# A minibinder against a bacterial FAA hydrolase family protein

A tyrosine surrounded by leucine, valine, phenylalanine and proline side chains marked the binding site on the target, a bacterial protein of the fumarylacetoacetate (FAA) hydrolase family. The starting design was a 69-residue minibinder modelled against this largely helical patch. All structures and outcomes were computed, not measured: each effect came from comparing the predicted interfaces of two designs.

Target sequence: MQIRRRLAAENSILVETRDHPDEEWAAGDARTAFGFESPFAPSWEAERALADGVAEGDLLLPFQPLSFRDFMLYEQHNIDAARGYVGRYRRGVAGLARAYEAVTRSVFPAFRPKPLWYRQPIYYMGNAATIVPSGTVVRAPGYTKALDYELELAFVLRSPLLDASPAEAEQAIGAFVVLCDFSARDVQIAEMNSGFGPQKAKHFLTSLSSTAVSAADVLPQWTKLRARVEINGKTVANPDAGRSRWSLGEVLAHASAGERLHAGELFATGTFVGGSGMEIGRWLQPGDYLRLDIDGVGTVEHRIL

Starting binder sequence: DEEEQKEKLKKFIYFAMKKYPKYLSDEDIKKIKSLVDDGGLKTLRKILDVLAMIIYNALINGEDDEDDD

The predicted pose of the binder on its target:
Amino acid sequence: MQIRRRLAAENSILVETRDHPDEEWAAGDARTAFGFESPFAPSWEAERALADGVAEGDLLLPFQPLSFRDFMLYEQHNIDAARGYVGRYRRGVAGLARAYEAVTRSVFPAFRPKPLWYRQPIYYMGNAATIVPSGTVVRAPGYTKALDYELELAFVLRSPLLDASPAEAEQAIGAFVVLCDFSARDVQIAEMNSGFGPQKAKHFLTSLSSTAVSAADVLPQWTKLRARVEINGKTVANPDAGRSRWSLGEVLAHASAGERLHAGELFATGTFVGGSGMEIGRWLQPGDYLRLDIDGVGTVEHRIL
Amino acid sequence: DEEEQKEKLKKFIYFAMKKYPKYLSDEDIKKIKSLVDDGGLKTLRKILDVLAMIIYNALINGEDDEDDD
């Protein structure tokens, strides 16, 4: 089942569903579509959509996330991003790293995730209040010259979890969306070096696809999902969901350990390998048009100012 | 082969010490040279990994890092 929401007159919100991409959209309701109702007043969500530039009659977020946490499930993305960062911002050591890798045929040690990453799922707390729908015009915050994208798969809970097994946790997944984790790369490493997770590097903006897909249609084959990054109509990468360090059940089981999770909480996988500009040395520039696709899930697209 | 790889590692260790002498004491250099001269492949690789991380940490945290974005 595919789910979307449309802004309607007088700050009302319409839920629409369809079972297949070839079918017309029909009226639906949130509880039937996601397994939970929004805890936010419709007028609050409508006013927020208007502030983000959504016009009456246009699509908004398929749901307003209660919270957002972004996992880092892809080892090779972390390695490629670290290598990209050093090559661009730490030129004094970049030569050493390249020579090491050429001679040893091994990853430079500083590019590997730290040991804890291998022992448990690692995440940072995102800002659910700055999540915007696909189609929102994006402007880099004034403190960055290195605006980047991150193509991710995200999923929302339909039921609560506490001390859950991986199997129980998977059953609590309600829907999937495409997520873009916009990033200020020139700010990010300094914040990470403070010993705390990213703040200004990430919290200014995140986006979701306007269509969500029910978990039954994605979850059984989610590790086989194929993706595409396009900038200005040109494909720049073909990421996929393969080689995650943890299953989604293991991710949620970890998150629920000693911590009650609620319906409406959003979780993301982290960037698919090749799913960022940092990995390929390409920042978003004013005038760019970004499109992120995950086959069978949806699309996130934005004009960059 | 193993002897060819040992020679590549030895050359790289010496290159790194020569290019980044600021971050190594004379005592560190002397100790590394003695270990490299008699080292097997695994020992040379371990020396290289330690040396590379010393240099990396100094460059990332040092006042001489010119990439300050």

The tyrosine was target Y100. From helix 3 of the binder, R45 and D49 hydrogen-bonded to it and L48 lay against it. Further along that helix, A52, M53, I55, Y56 and L59 covered a nonpolar stretch formed by target V93, L96, F108, P109 and A110. Binder helix 1 contributed Q5, hydrogen-bonded to the backbone of target V103, and F12, which met target L96, A99, Y100 and V103.

Each trial was compared with its parent, the best design up to that point. Mutations always refer to the binder.

## Trial 1: F12I/Y20S

With F12I/Y20S, the modelled interface deteriorated. In helix 1, I12 kept target A99 and V103 but lost the phenylalanine's contacts with L96 and Y100. In the following loop, S20 gave up the tyrosine's contact with target L96.

Binder F15 and A16 picked up target L96 and binder K8 met target V103, while binder Y56 and I60 lost target V93 and R90, respectively. Removing aromatic bulk probably left the nonpolar surface less well covered, though neither mutation was tested alone.

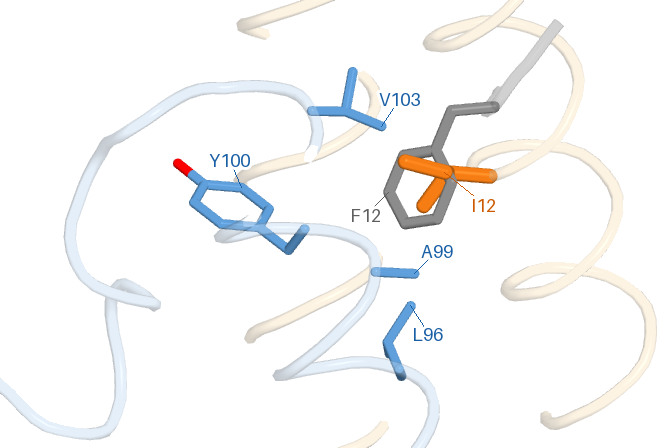
F12I beside target L96, A99, Y100 and V103, with the old side chain in gray, the new one in orange and target residues in blue. The close-ups each come from a single predicted structure, whose polar contacts are dashed; the discussion ignores those that don't recur across predictions.

## Trial 2: D67Y

D67Y was expected to leave affinity essentially unchanged. In the binder's acidic tail, D67 had only grazed target R91. The tyrosine lay against target Y89 and R90, and binder D49 gained a contact with target P109. An aromatic ring suits such neighbours, but contacts made from a presumably mobile tail may be worth little.

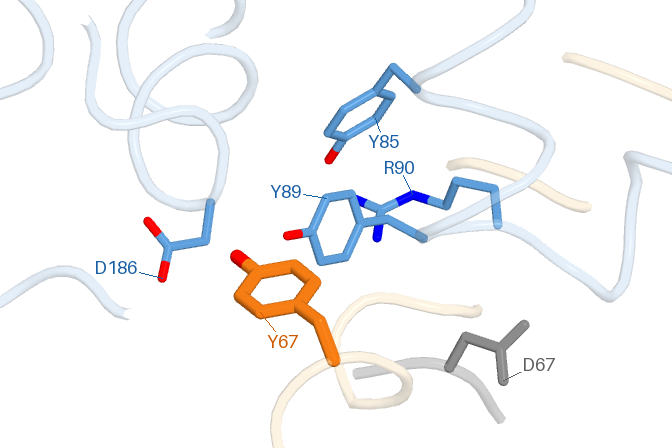
D67Y with target Y85, Y89, R90 and D186, the old binder overlaid on the new pose.

## Trial 3: L48Y

L48Y was expected to reduce affinity sharply. The helix 3 leucine had rested against target Y100, whereas the variant could not be placed reliably on the target, so its contacts were unknown. A longer, rigid ring with a polar tip plausibly did not fit the space beside target Y100.

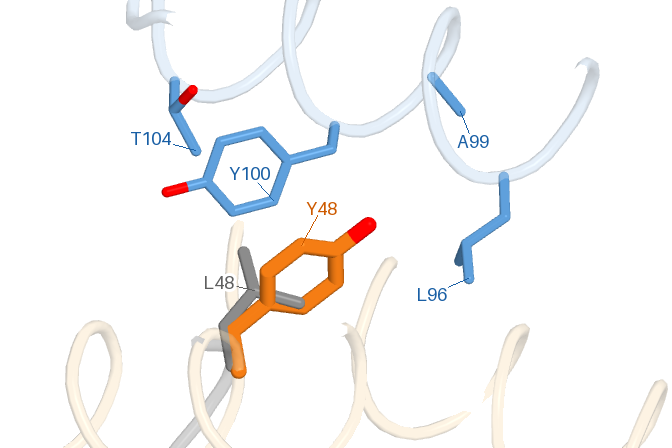
L48Y with target L96, A99, Y100 and T104, the variant overlaid on the parent's pose.

## Trial 4: D67A

The modelled interface held steady with D67A. The tail aspartate's faint contact with target R91 gave way to equally faint ones with R88 and Y89, and binder D49 again met target P109. The negative charge at position 67 seemed dispensable despite the nearby target arginines.

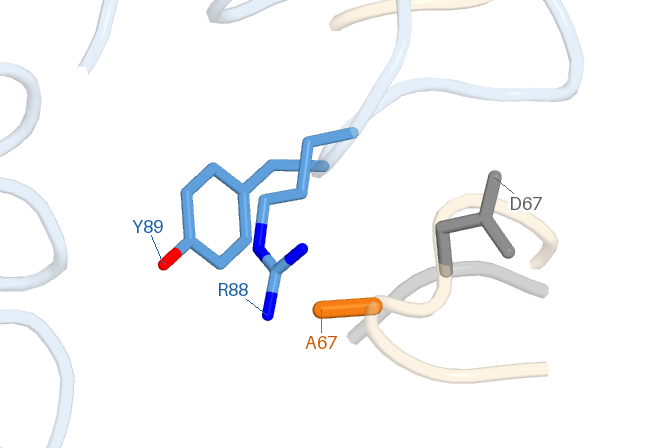
D67A near target R88 and Y89, the old binder overlaid on the new pose.

## Trial 5: D67N

D67N made no appreciable difference to predicted affinity. The asparagine, a neutral counterpart of aspartate, lost the marginal contact with target R91 and found no lasting partner. Aromatic, small and polar replacements had all fared alike, suggesting that this tail position contributed little.

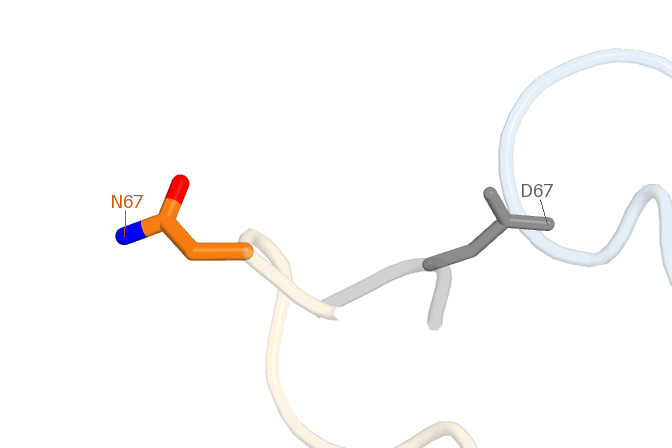
D67N, the old binder overlaid on the new pose, with no target residue near enough to be drawn.

## Trial 6: A52V

A52V improved the modelled interface by a wide margin. In the middle of helix 3, alanine had reached only target F108. Valine kept that contact and added target L96, Y100 and P109, while binder D49 also gained P109.

The two extra methyl groups apparently filled a hydrophobic hollow between the target's helix and the segment carrying F108. Valine is less helix-friendly than alanine, but the closer fit seemed to outweigh that cost. The A52V design became the parent.

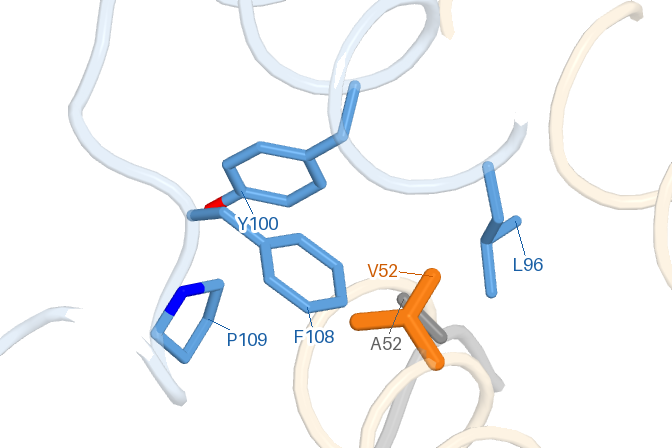
A52V among target L96, Y100, F108 and P109.

## Trial 7: K33R/Y56M

K33R/Y56M was expected to reduce affinity. Position 33, in helix 2, stayed clear of the target as either lysine or arginine. In helix 3, M56 met the same target residues as the tyrosine had: V93, F108 and A110. A new salt bridge between binder E63 and target R90 did not offset the loss. The contact changes did not explain the decline, and this trial alone could not assign it to either mutation.

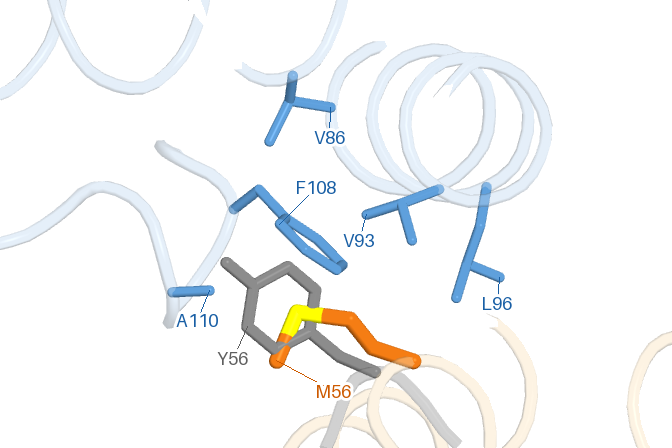
Y56M with target V86, V93, L96, F108 and A110.

## Trial 8: L9N/L59Y

Predicted affinity stayed about level with L9N/L59Y. Position 9, in helix 1, only skimmed target V103 and T104 before and after. Near the end of helix 3, L59 had contacted target V93; the tyrosine added R90 and G92 and hydrogen-bonded to the G92 backbone. Binder Y20 also bonded to that backbone, and binder F12 met target L96.

These additions brought no net benefit. Exposed hydrogen bonds often gain little over those made with water, although a cost from L9N could also have hidden a gain.

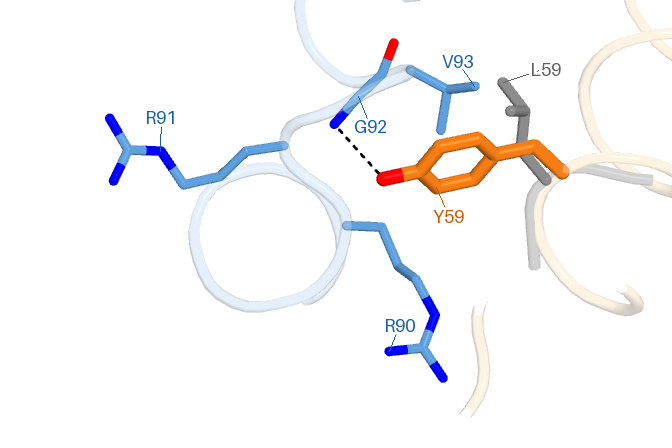
L59Y beside target R90, R91, G92 and V93.

## Trial 9: Y56M

The modelled interface deteriorated with Y56M alone. As in trial 7, methionine retained the tyrosine's contacts with target V93, F108 and A110, and binder E63 formed a salt bridge with target R90. Y56M was therefore enough to cause a decline without K33R. On this parent, a broad, rigid ring may have covered the nonpolar patch better than a slender, flexible chain.

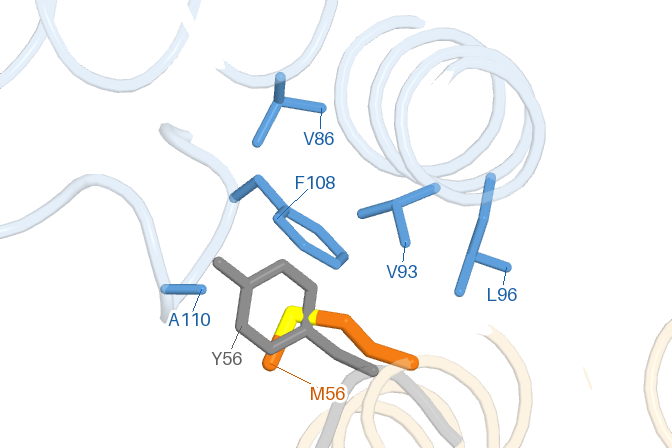
Y56M with target V86, V93, L96, F108 and A110.

## Trial 10: Q5F

Q5F had no clear effect on the modelled interface. Near the start of helix 1, glutamine's hydrogen bond to the backbone of target V103 was replaced by a ring contact with target T104. At this edge of the site, the polar and nonpolar interactions appeared to be of similar value.

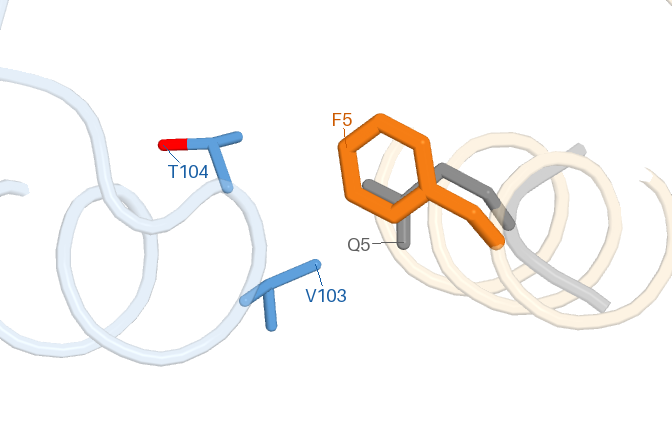
Q5F next to target V103 and T104.

## Trial 11: A58G/L59M

A58G/L59M was expected to enhance affinity. Neither alanine nor glycine at position 58 engaged the target. Next to it in helix 3, M59 kept the leucine's contact with target V93 and extended to G92, while binder I60 lost target R90.

An unbranched methionine may have settled more closely over the surface that target G92, lacking a side chain, left open. However, tyrosine had also reached G92 in trial 8 without a net gain, and A58G might have let the helix end adjust, so the credit belonged to the pair. Both mutations joined A52V in the new parent.

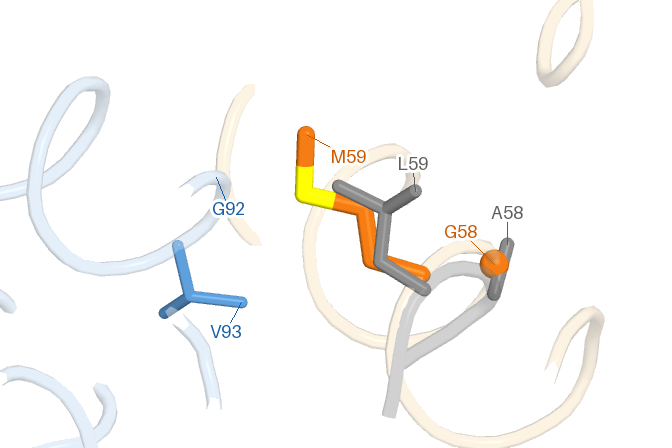
L59M and A58G with target G92 and V93.

## Trial 12: I55A

With I55A, the modelled interface deteriorated severely. The helix 3 isoleucine had sat against target L96, which alanine could hardly reach. Binder I60 regained target R90, but that did not compensate. The truncation probably opened a gap in the hydrophobic centre of the interface, showing how much a residue with a single partner could matter.

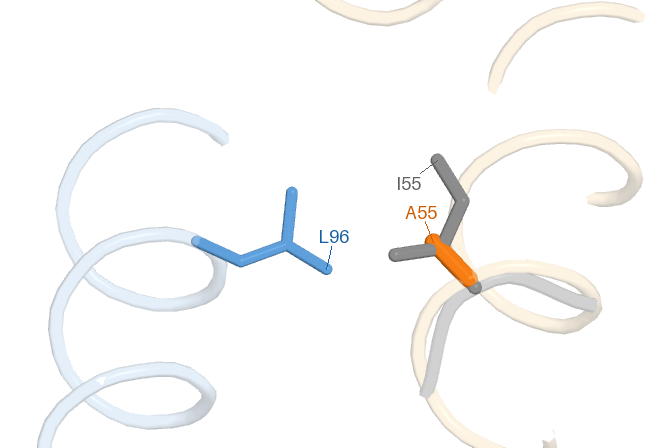
I55A opposite target L96.

## Trial 13: K30A/G40D

K30A/G40D left predicted affinity much as it was. Position 30 lay in helix 2 and position 40 in the loop after it, and neither engaged the target before or after mutation. The shift towards negative charge was apparently too remote from the interface to matter.

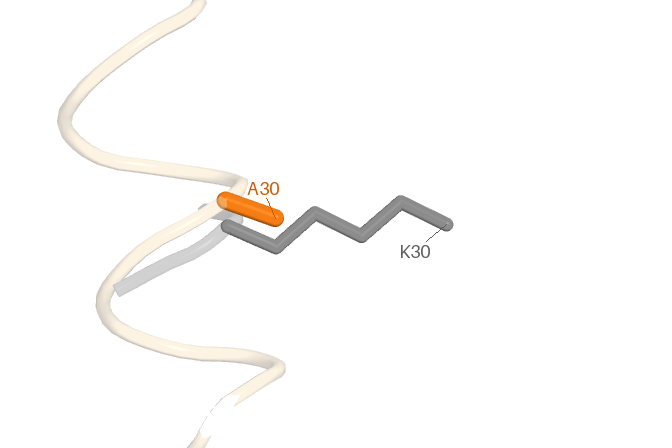
K30A, with no target residue within drawing distance.

## Trial 14: A16Q/Y56M

The modelled interface neither improved nor deteriorated with A16Q/Y56M. In helix 1, Q16 brushed target L96, which alanine had not reached, and M56 again kept target V93, F108 and A110. Binder K8 gained target V103 as binder Q5 lost its hydrogen bond there. Target R90 gained a contact with binder I60 and a salt bridge with binder D64.

The cost of Y56M thus seemed to depend on context. Either A16Q or the parent's A58G/L59M could have softened it, and the trial did not separate these explanations.

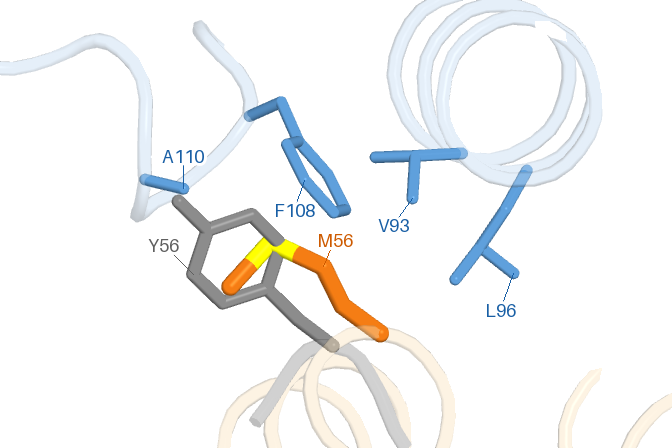
Y56M with target V93, L96, F108 and A110.

## Trial 15: L48F

A large drop in affinity was predicted for L48F. The phenylalanine kept the leucine's contact with target Y100 and added V103 and T104. However, binder F12 lost target Y100, and binder R45 lost its hydrogen bonds to target Y100 and S106.

The ring seemed to make room by displacing its neighbours. Together with L48Y, this suggested that aromatic bulk was the problem at position 48, with or without a hydroxyl group.

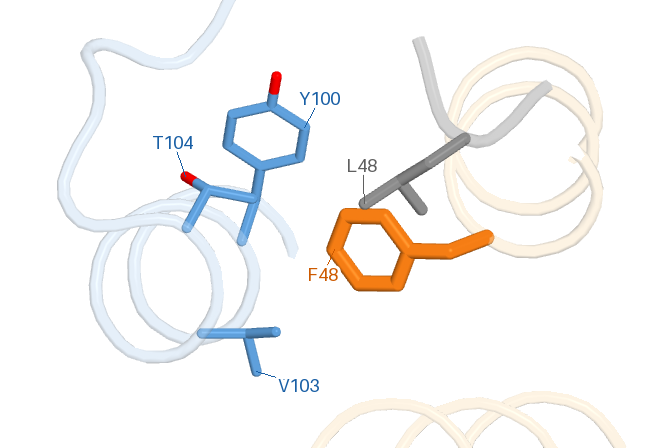
L48F against target Y100, V103 and T104.

## Trial 16: D26P/D67N

No real change in affinity was expected from D26P/D67N. Position 26, at the start of helix 2 where proline is often tolerated, remained away from the target. In the tail, D67 had no stable partner in this parent and N67 only grazed target Y89. Binder E66 gained target R90, another tail contact without evident benefit.

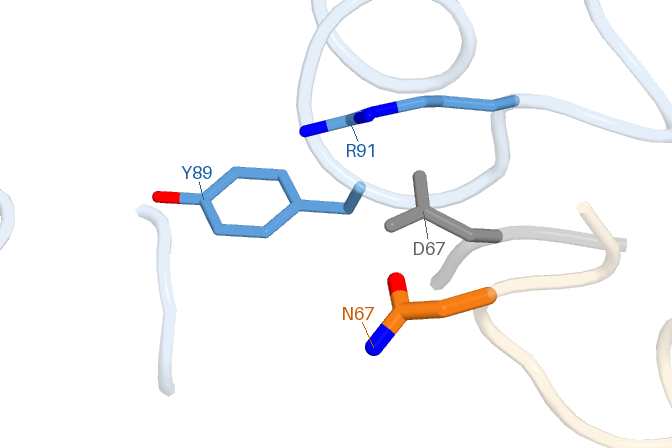
D67N near target Y89 and R91.

## Trial 17: Q5F/K33R

Q5F/K33R gave a modelled interface on a par with the parent's. F5 again traded the hydrogen bond to target V103 for contact with T104, and position 33 stayed out of reach of the target. Binder I60 met target R90 and binder D64 formed a salt bridge with it, but these peripheral additions brought no net gain.

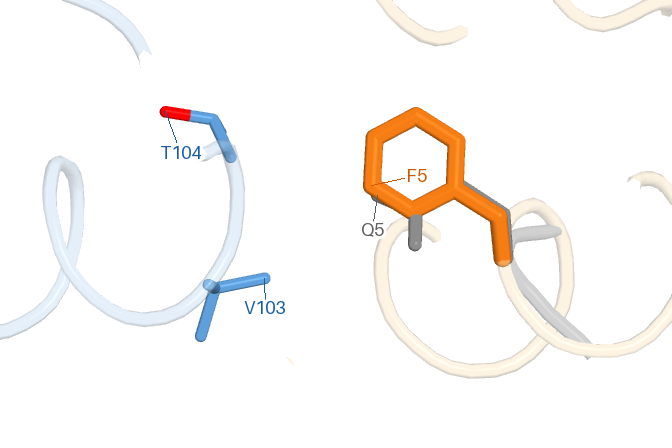
Q5F next to target V103 and T104.

## The best design

The best design was A52V/A58G/L59M, from trial 11. Its interface was predicted with confidence, and it was expected to have much higher affinity than the starting design.

Final binder sequence: DEEEQKEKLKKFIYFAMKKYPKYLSDEDIKKIKSLVDDGGLKTLRKILDVLVMIIYNGMINGEDDEDDD

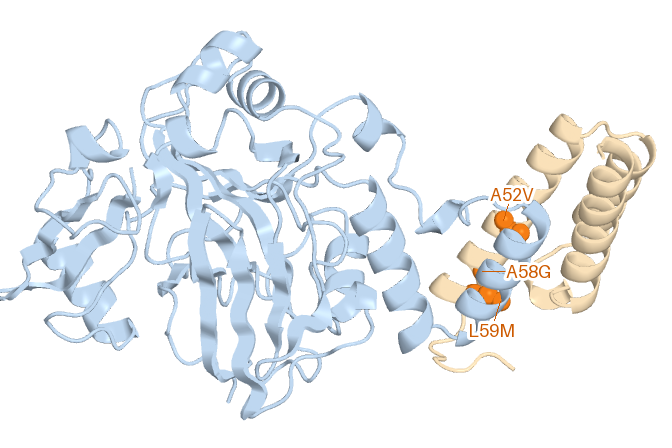
The whole final complex, with the target in pale blue, the binder in pale orange and side chains that differ from the start as orange spheres.

## What the target wanted from a binder

The predictions favored a closely fitted hydrophobic face on binder helix 3. It called for valine at 52 among target L96, Y100, F108 and P109, a substantial aliphatic residue such as isoleucine at 55 against target L96, and leucine at 48 beside target Y100. Tyrosine was the safer choice at 56, and methionine at 59 was favored together with glycine at 58.

Binder R45 and D49 supplied hydrogen bonds to target Y100, and binder M53 covered target P109 and A110, though these were never mutated. Binder F12 and Y20 were worth keeping, on the evidence of their joint replacement.

The predictions argued against aromatic rings at 48 and alanine at 52 or 55. Mutations at binder position 5, in helix 2 and in the tail offered little, as did salt bridges to target R90. Side chains sized to fit the nonpolar centre mattered more than extra contacts around its rim.